# Editing a minibinder against homoserine kinase

The target was homoserine kinase from Rhodococcus erythropolis.

Target sequence: MTITLPIGLSVTARVPASSANLGPGFDTLGLALGLYDEIVVTTTDSGLQIRVEGEGAADVPWGPSHLVVRAIERGLEAAGVWASGLDVLCRNAIPHSRGLGSSASAAVGGLAAANGLARALDAEIGLTEEQLVQLSSEFEGHPDNASASVLGGAVVSWSCPPAVEGDEPIYSAAKLDVHPDIRAVALVPEERSSTAHTRGLLPELVPHQDASFNASRSALAVVALTARPDLLMAATEDRLHQAQRAPALPLTTRWIGILREAGIAATVSGAGPTVLALSTEPFPVELAEAARADGLRVLELDIADGVEVSTTTV

Starting binder sequence: SLTMEYIFNAKGMDDDEIEEIVAEAEEFAEELAEEDEDDDEEREYDVKYRKDGDKLHVFITPV

Folding the sequences together gives this model.
């Protein structure tokens, strides 16, 4: 039985950006970053309106804005509630198509906002964390970015075949407590990257030795992120995607080279083109200035907690 | 019936930049219409825009 939400409920979901892969952890590792989108959802008497406020003209959030609405609707359905109307305001700070998990943040934010509305009606209803991971991962087709935005910190995510052939995979994630000395810096280029295009550059098959290499480095990445940040340089090496994508990402590739030569564990953020740098020391001022001179934004980002929802009860 | 409003900082934008944004909005509106057809909905979307001071407002509304 579906429960009708009262008019005038309002929640704000604050959802972190994310970086996937972290080098070798292709399609499994994710890291929540302290750059946030906000989604304000208010129940109304009729209709469905979405308003989007964002960074300048070059960073237009067309796809993510529609995804927010679909995620809200899916979340309300899953929570067993219904709204006669919705007014949605998206305040976007996460650059899209830059490998910072903008679409995952839209999916997670929409689902979390729907959950917040359900819980504002009745604290005993709504969605579990496992349901948020599952549903947001279904929107994305991958669990890594979405799980990081739900859970915060770093995550190891994975999928299992569905019980019924043709259904969505079962998506799961385990949160890692990131070592407190680890710092993140994102170097964000102006140009966009298409996940579909850059994934198309990956070979269908890889040498067994490269698969074995990435398995060892992915395991090492868990150790480095939680207990041994001195191992981050080795733990962020990759043979499955970064070299294969490099022809499509020349500026990204150059800056990863510069940073790694300086001893900084730099990787392609997701499918790029953003460079993610992890270290235990402050980012060198000279490198930051050089990156800005090369047209990159330099963002110093906290390792973020997961999505948070604030509510205004009737 | 989804109504969308996008708000851009338009300070210093020329007409070519505005036209590019509107063209992207029109492409996105066509994508929305295609999704509606896949869900057995017959819906088209109008794209309109208004520059108001330093802000560009782009509206995508169902017709």
């Amino acid at each position: 039985m579906t429960i009708t939400l009262p008019i005038g409920l309002s929640v704000t979901a604050r959802v972190p950006a994310s970086s996937a892969n972290l080098g070798p952890g292709f399609d499994t590792l994710g890291l929540a970053l302290g750059l946030y989108d906000e989604i304000v959802v208010t129940t109304t008497d009729s209709g469905l309106q979405i308003r989007v406020e964002g960074e300048g003209a070059a960073d237009v959030p067309w796809g993510p804005s529609h995804l927010v609405v679909r995620a809200i609707e899916r979340g309300l359905e899953a929570a067993g509630v219904w709204a006669s109307g919705l007014d949605v305001l998206c305040r976007n700070a996460i650059p899209h198509s830059r490998g910072l998990g903008s679409s995952a943040s839209a999916a997670v934010g929409g689902l979390a906002a729907a959950n917040g509305l359900a819980r504002a009606l009745d604290a005993e209803i709504g969605l579990t964390e496992e349901q948020l991971v599952q549903l947001s991962s279904e929107f994305e087709g991958h669990p890594d970015n979405a799980s990081a935005s739900v859970l915060g910190g770093a995550v190891v995510s994975w999928s299992c075949p569905p019980a019924v052939e043709g259904d969505e995979p079962i998506y799961s994630a385990a949160k890692l407590d990131v070592h407190p000395d680890i710092r993140a810096v994102a170097l964000v280029p102006e140009e966009r990257s298409s996940t579909a295009h850059t994934r198309g550059l990956l070979p269908e098959l890889v040498p067994h030795q490269d698969a074995s290499f990435n398995a060892s480095r992915s395991a090492l990445a868990v150790v480095a992120l939680t207990a041994r940040p001195d191992l981050l340089m080795a733990a962020t090496e990759d043979r499955l995607h970064q070299a294969q994508r490099a022809p499509a990402l020349p500026l990204t590739t150059r800056w990863i080279g510069i940073l790694r030569e300086a001893g900084i564990a730099a990787t392609v953020s997701g499918a790029g083109p953003t460079v993610l740098a992890l270290s235990t020391e402050p980012f060198p001022v000279e490198l930051a200035e050089a990156a800005r001179a090369d047209g990159l934004r330099v963002l110093e980002l906290d390792i973020a907690d997961g999505v948070e929802v604030s509510t205004t009860t009737v | 019936s989804l109504t969308m409003e996008y708000i851009f900082n338009a300070k210093g934008m020329d007409d070519d930049e505005i036209e590019e944004i509107v063209a992207e909005a029109e492409e996105f509106a066509e994508e929305l219409a295609e999704e509606d057809e896949d869900d057995d909905e017959e819906r088209e979307y109008d794209v309109k825009y208004r520059k108001d001071g330093d802000k560009l407002h782009v509206f995508i509304t169902p017709v």

All structures and binding changes described here came from a model's predictions for each variant, not from measurement.

## Step 1: Tyr6Phe

Tyr6, on the binder's first strand, lay against target Val52, Pro61, Trp62 and Ser65, and hydrogen-bonded to Ser65 and the Trp62 backbone. When introduced into this binder, Tyr6Phe had essentially no effect on predicted binding, so the starting design remained the parent, the best design so far.

The binder shifted, leaving the phenylalanine against target Ile50 and Trp62. Removing the hydroxyl eliminated the side chain's hydrogen bonds, but new contacts along the strand may have compensated.

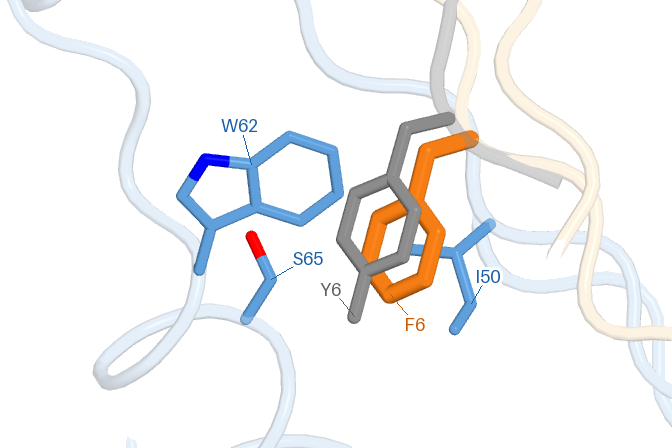
Tyr6Phe with target Ile50, Trp62 and Ser65, the old binder overlaid on the new pose; in close-ups, the old side chain is gray, the new one orange and target residues blue. Dashes in these pictures mark polar contacts in a single prediction; the text counts only contacts that most of the models share.

## Step 2: Glu35Val and Ile60Leu

Binder Glu35, in the first helix, hydrogen-bonded to target His66, while binder Ile60, on the third strand, touched target Trp62. Glu35Val with Ile60Leu likely made the binder neither tighter nor looser in the model, and the parent was kept.

Val35 found no lasting partner, Leu60 only grazed the tryptophan, and the binder again shifted. Neither original contact appeared indispensable.

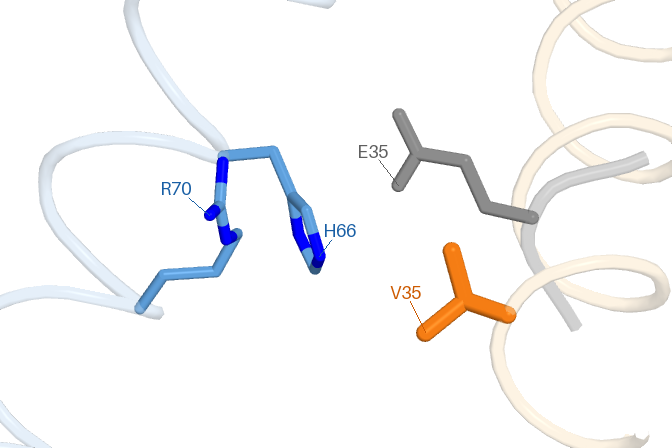
Glu35Val with target His66 and Arg70.

## Step 3: Tyr6Ile

This edit replaced the binder tyrosine that reached target Val52, Pro61, Trp62 and Ser65 with a branched aliphatic residue. The variant was predicted to bind better and became the parent.

Ile6 kept the contacts with Val52, Pro61 and Trp62, and binder Met4 now reached target Trp62, Ser65 and His66. The smaller residue may have let the strand settle more snugly, outweighing the lost hydrogen bonds, including those from binder Glu24 and Glu35.

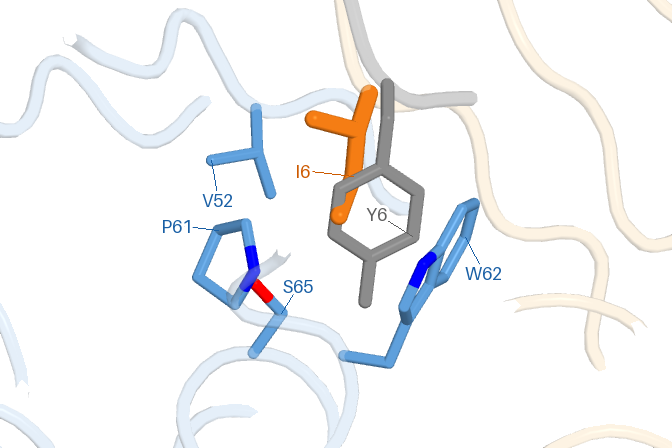
Tyr6Ile with target Val52, Pro61, Trp62 and Ser65.

## Step 4: Met4Leu and Val58Ile

Binder Met4 rested against target Ile50, Trp62, Ser65 and His66, and Val58, on the binder's third strand, met Trp62. Together, Met4Leu and Val58Ile were a major setback for predicted binding and were discarded.

The model could not place this variant reliably. Leucine branches where methionine is slender and flexible, and isoleucine is larger than valine, so either might have disturbed a close fit.

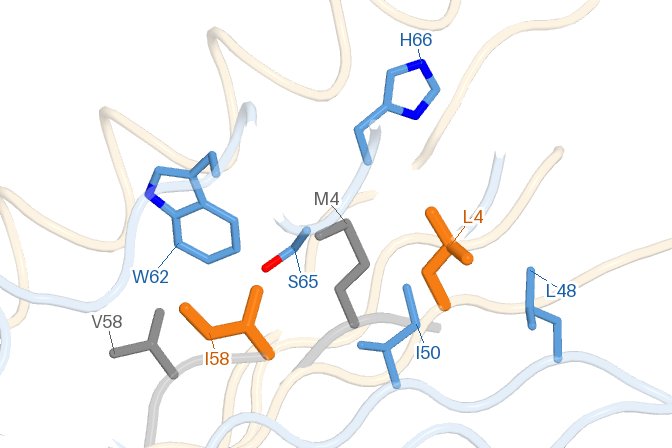
Met4Leu and Val58Ile with target Leu48, Ile50, Trp62, Ser65 and His66.

## Step 5: Ile6Phe and Ile7Val

Binder Ile6 touched target Val52, Pro61 and Trp62, while Ile7 made backbone hydrogen bonds with target Val52 and Gly54. When introduced into this binder, Ile6Phe and Ile7Val improved predicted binding, and both were carried forward.

Phe6 lay against target Val52, Trp62 and Ser65. Val7 kept the Val52 backbone bond and touched target Arg51 and Glu53. Binder Phe8, Ile21 and Glu24 gained contacts with Trp62 as Met4 lost its own, so better enclosure of that ring was a plausible cause. Phenylalanine had been neutral against tyrosine in step 1, which hinted that its neighbor mattered, but Ile7Val was not tested alone.

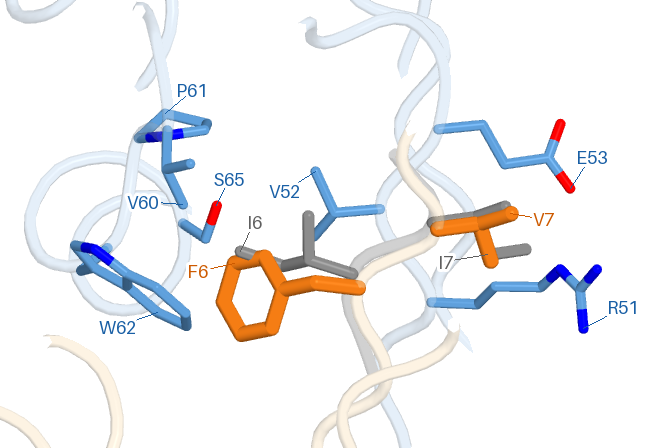
Ile6Phe and Ile7Val with target Arg51, Val52, Glu53, Val60, Pro61, Trp62 and Ser65.

## Step 6: Lys11Asp

Lys11 sat in a binder loop without persistent target contact. Lys11Asp likely left the modelled affinity where it was, and the parent stayed.

The aspartate also found no partner, which probably explained why reversing the charge mattered little, although binder Phe8 lost touch with target Trp62.

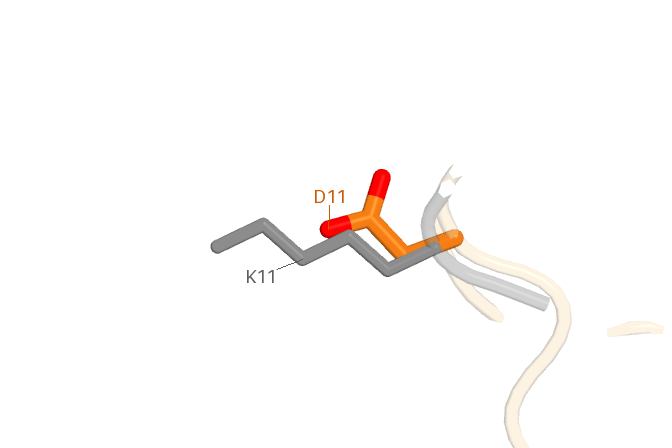
Lys11Asp, with no target residue near enough to draw.

## Step 7: Ile21Asn and Glu24Met

In the binder's first helix, Ile21 contacted target Ala57 and Trp62, and Glu24 both lay against Trp62 and hydrogen-bonded to it. The variant carrying Ile21Asn and Glu24Met was predicted to bind far worse and was dropped.

Asn21 touched target Val60 instead, and Met24 met the tryptophan without a hydrogen bond. Binder Met4 and Met13 also lost contacts. A polar amide in a hydrophobic patch, the missing acceptor for the indole NH, or both could have been responsible.

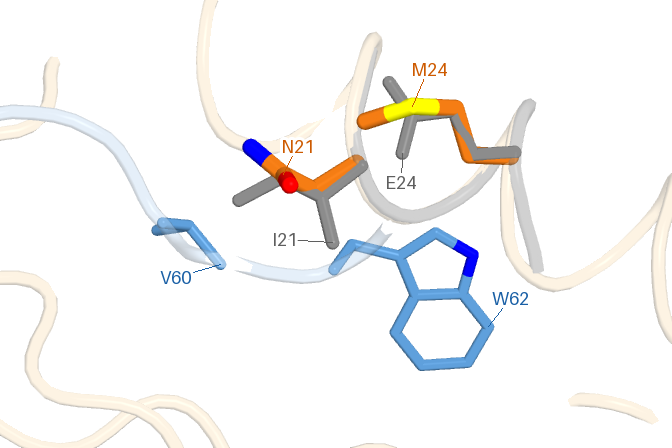
Ile21Asn and Glu24Met with target Val60 and Trp62, the old binder overlaid on the new pose.

## Step 8: Glu5Tyr and Phe6Tyr

Binder Glu5 paired through its backbone with target Ile50 and Val52 and formed a salt bridge with target Arg51. Binder Phe6 touched target Val52, Trp62 and Ser65. Introduced together, Glu5Tyr and Phe6Tyr were a severe setback for computed binding, and neither was retained.

Tyr5 preserved the backbone pairing and still lay against Arg51, while Tyr6 hydrogen-bonded to Ser65. Since tyrosine and phenylalanine at position 6 had been comparable in step 1, the lost salt bridge was the likelier cause, though this pair could not establish it.

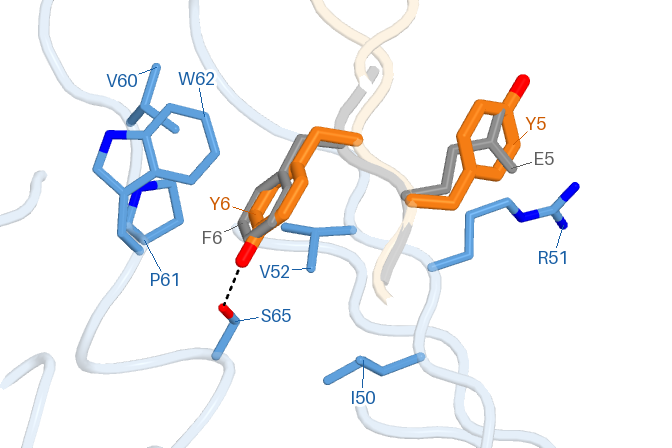
Glu5Tyr and Phe6Tyr with target Ile50, Arg51, Val52, Val60, Pro61, Trp62 and Ser65.

## Step 9: Thr3Arg and Glu26Arg

Thr3, on the binder's first strand, made backbone hydrogen bonds with target Leu48 and Ile50. Glu26, in its first helix, had no regular target contact. When introduced into this binder, Thr3Arg and Glu26Arg improved predicted binding, giving a new parent.

Arg3 kept the backbone bonds and laid its long side chain against target Gln49, while Arg26 remained out of contact. Binder Phe8 traded target Trp62 for Gly56. The added packing on Gln49 may have helped, but so might the altered charge of this acidic binder, and the two edits were not separated.

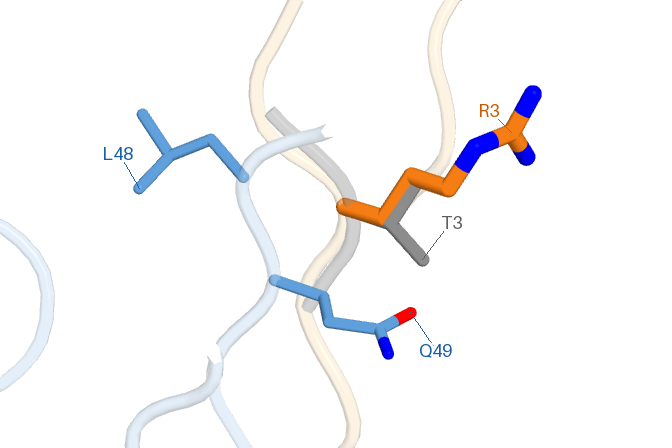
Thr3Arg with target Leu48 and Gln49.

## Step 10: Glu5Ala and Ala25Met

Binder Glu5 held the salt bridge to target Arg51, and Ala25, in the first helix, sat against target Trp62. Glu5Ala with Ala25Met likely made the binder much looser than the parent, according to the model, and both were discarded.

The binder adopted a different pose. Ala5 paired with target Leu48 and Ile50 rather than Ile50 and Val52, and Met25 touched target His66. As in step 8, losing the glutamate accompanied a large decline, but methionine may also have been too bulky for the space beside Trp62.

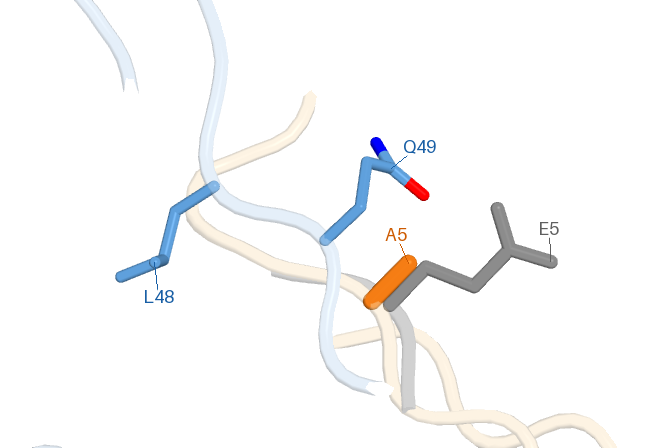
Glu5Ala with target Leu48 and Gln49, the old binder overlaid on the new pose.

## Step 11: Glu35Lys and Glu42Asp

Binder Glu35 hydrogen-bonded to target His66, whereas Glu42, in a loop, had no consistent target partner. The Glu35Lys and Glu42Asp variant was expected to bind about as well as the parent, which was kept.

Lys35 lost the hydrogen bond and brought a positive charge near target Arg70, and Asp42 stayed out of contact. Together with step 2, this suggested that position 35 was peripheral, perhaps exposed enough for water to soften the repulsion.

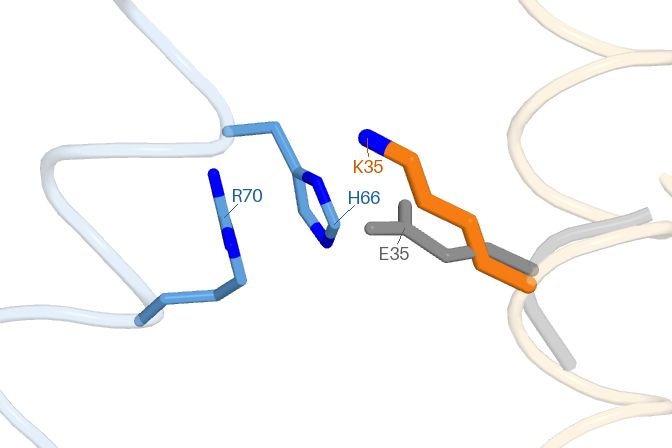
Glu35Lys with target His66 and Arg70.

## Step 12: Phe28Asp

Phe28, in the binder's first helix, covered target Trp62, Gly63 and His66. Phe28Asp was a large setback for predicted binding and was not kept.

Asp28 still touched Trp62 and His66 and even hydrogen-bonded to the histidine. However, the Gly63 contact disappeared, binder Met4 lost target Ser65, and binder Phe6 lost target Val60. The new bond probably could not repay the removal of a broad nonpolar surface and the cost of partly burying a carboxylate.

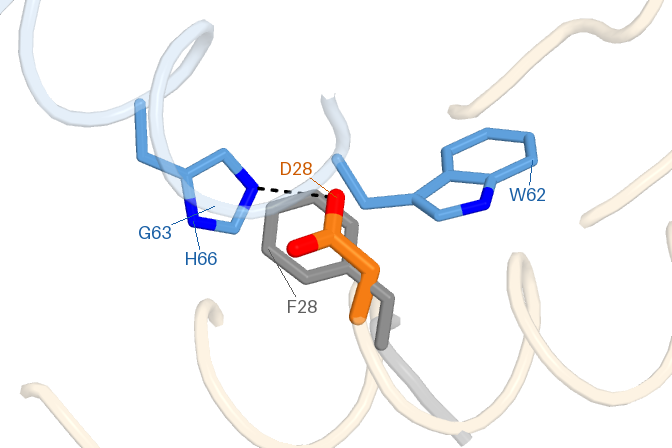
Phe28Asp with target Trp62, Gly63 and His66.

## Step 13: Ile21Leu

Binder Ile21 lay against target Ala57 and Trp62. When introduced into this binder, Ile21Leu had no appreciable effect on predicted binding, and the parent stood.

Leu21 gave up Ala57 but kept Trp62. Read beside step 7, this suggested that hydrophobic contact with the tryptophan mattered more than the exact branching.

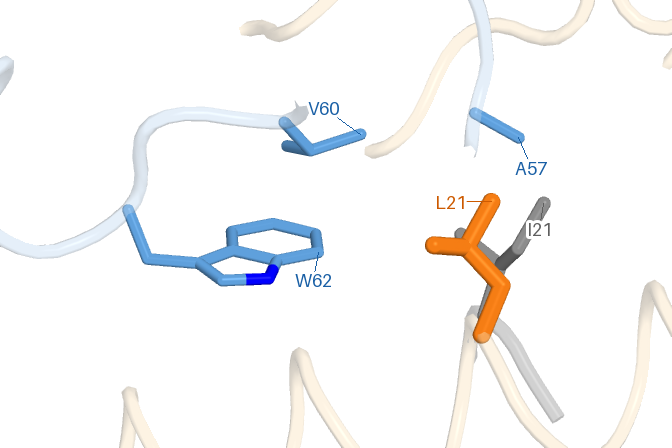
Ile21Leu with target Ala57, Val60 and Trp62.

## Step 14: Glu42Asp and Arg43Gln

Neither Glu42 nor Arg43, both in a binder loop, engaged the target persistently. Glu42Asp with Arg43Gln likely left the binder neither tighter nor looser in the prediction, so the parent was retained.

The replacements also stayed out of contact, consistent with a loop that contributed little to recognition.

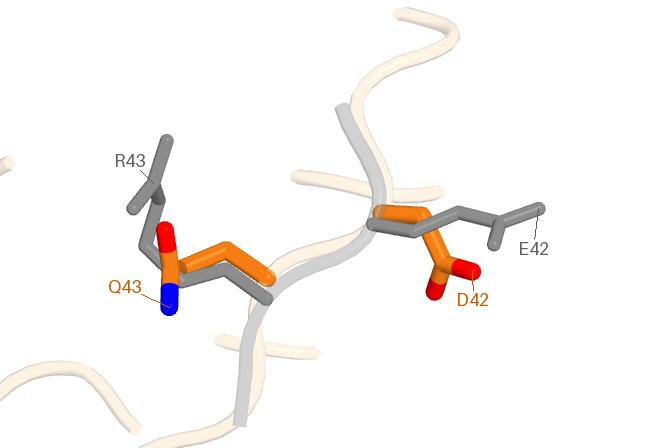
Glu42Asp and Arg43Gln, with no target residue near enough to draw.

## The resulting design

The best design came from step 9 and differed from the start by Thr3Arg, Tyr6Phe, Ile7Val and Glu26Arg. It was predicted to bind far better than the starting binder, with a confidently modelled interface.

Final binder sequence: SLRMEFVFNAKGMDDDEIEEIVAEAREFAEELAEEDEDDDEEREYDVKYRKDGDKLHVFITPV

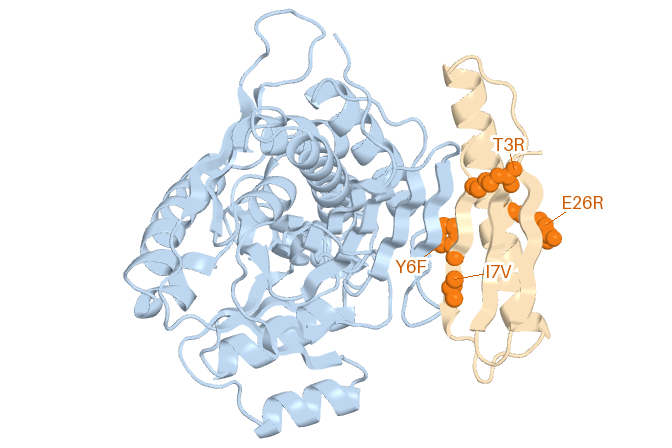
The final complex, with the target pale blue, the binder pale orange and side chains that differ from the start as orange spheres.

## What this target wants from a binder

The predictions favored a binder strand whose positions 3, 5 and 7 paired through the backbone with target Leu48, Ile50 and Val52. Along it, they favored methionine at 4, glutamate at 5 opposite target Arg51, and a hydrophobic residue at 6. Arg3, Phe6, Val7 and the noncontacting Arg26 belonged to the best combination, although each arrived with a partner edit.

They also favored a largely nonpolar enclosure for target Trp62. The clearest support was for binder Phe28, joined by isoleucine or leucine at 21, a small residue at 25, and Glu24 as a hydrogen bond acceptor. Binder positions 11, 35, 42 and 43 tolerated the changes tried.

The predictions argued against aspartate at 28 and, on the weaker evidence of paired edits, against removing Glu5, making position 21 polar, adding bulk at 25, or reshaping Met4 and Val58 together. Around target Trp62, preserving close hydrophobic packing appeared more valuable than adding a hydrogen bond.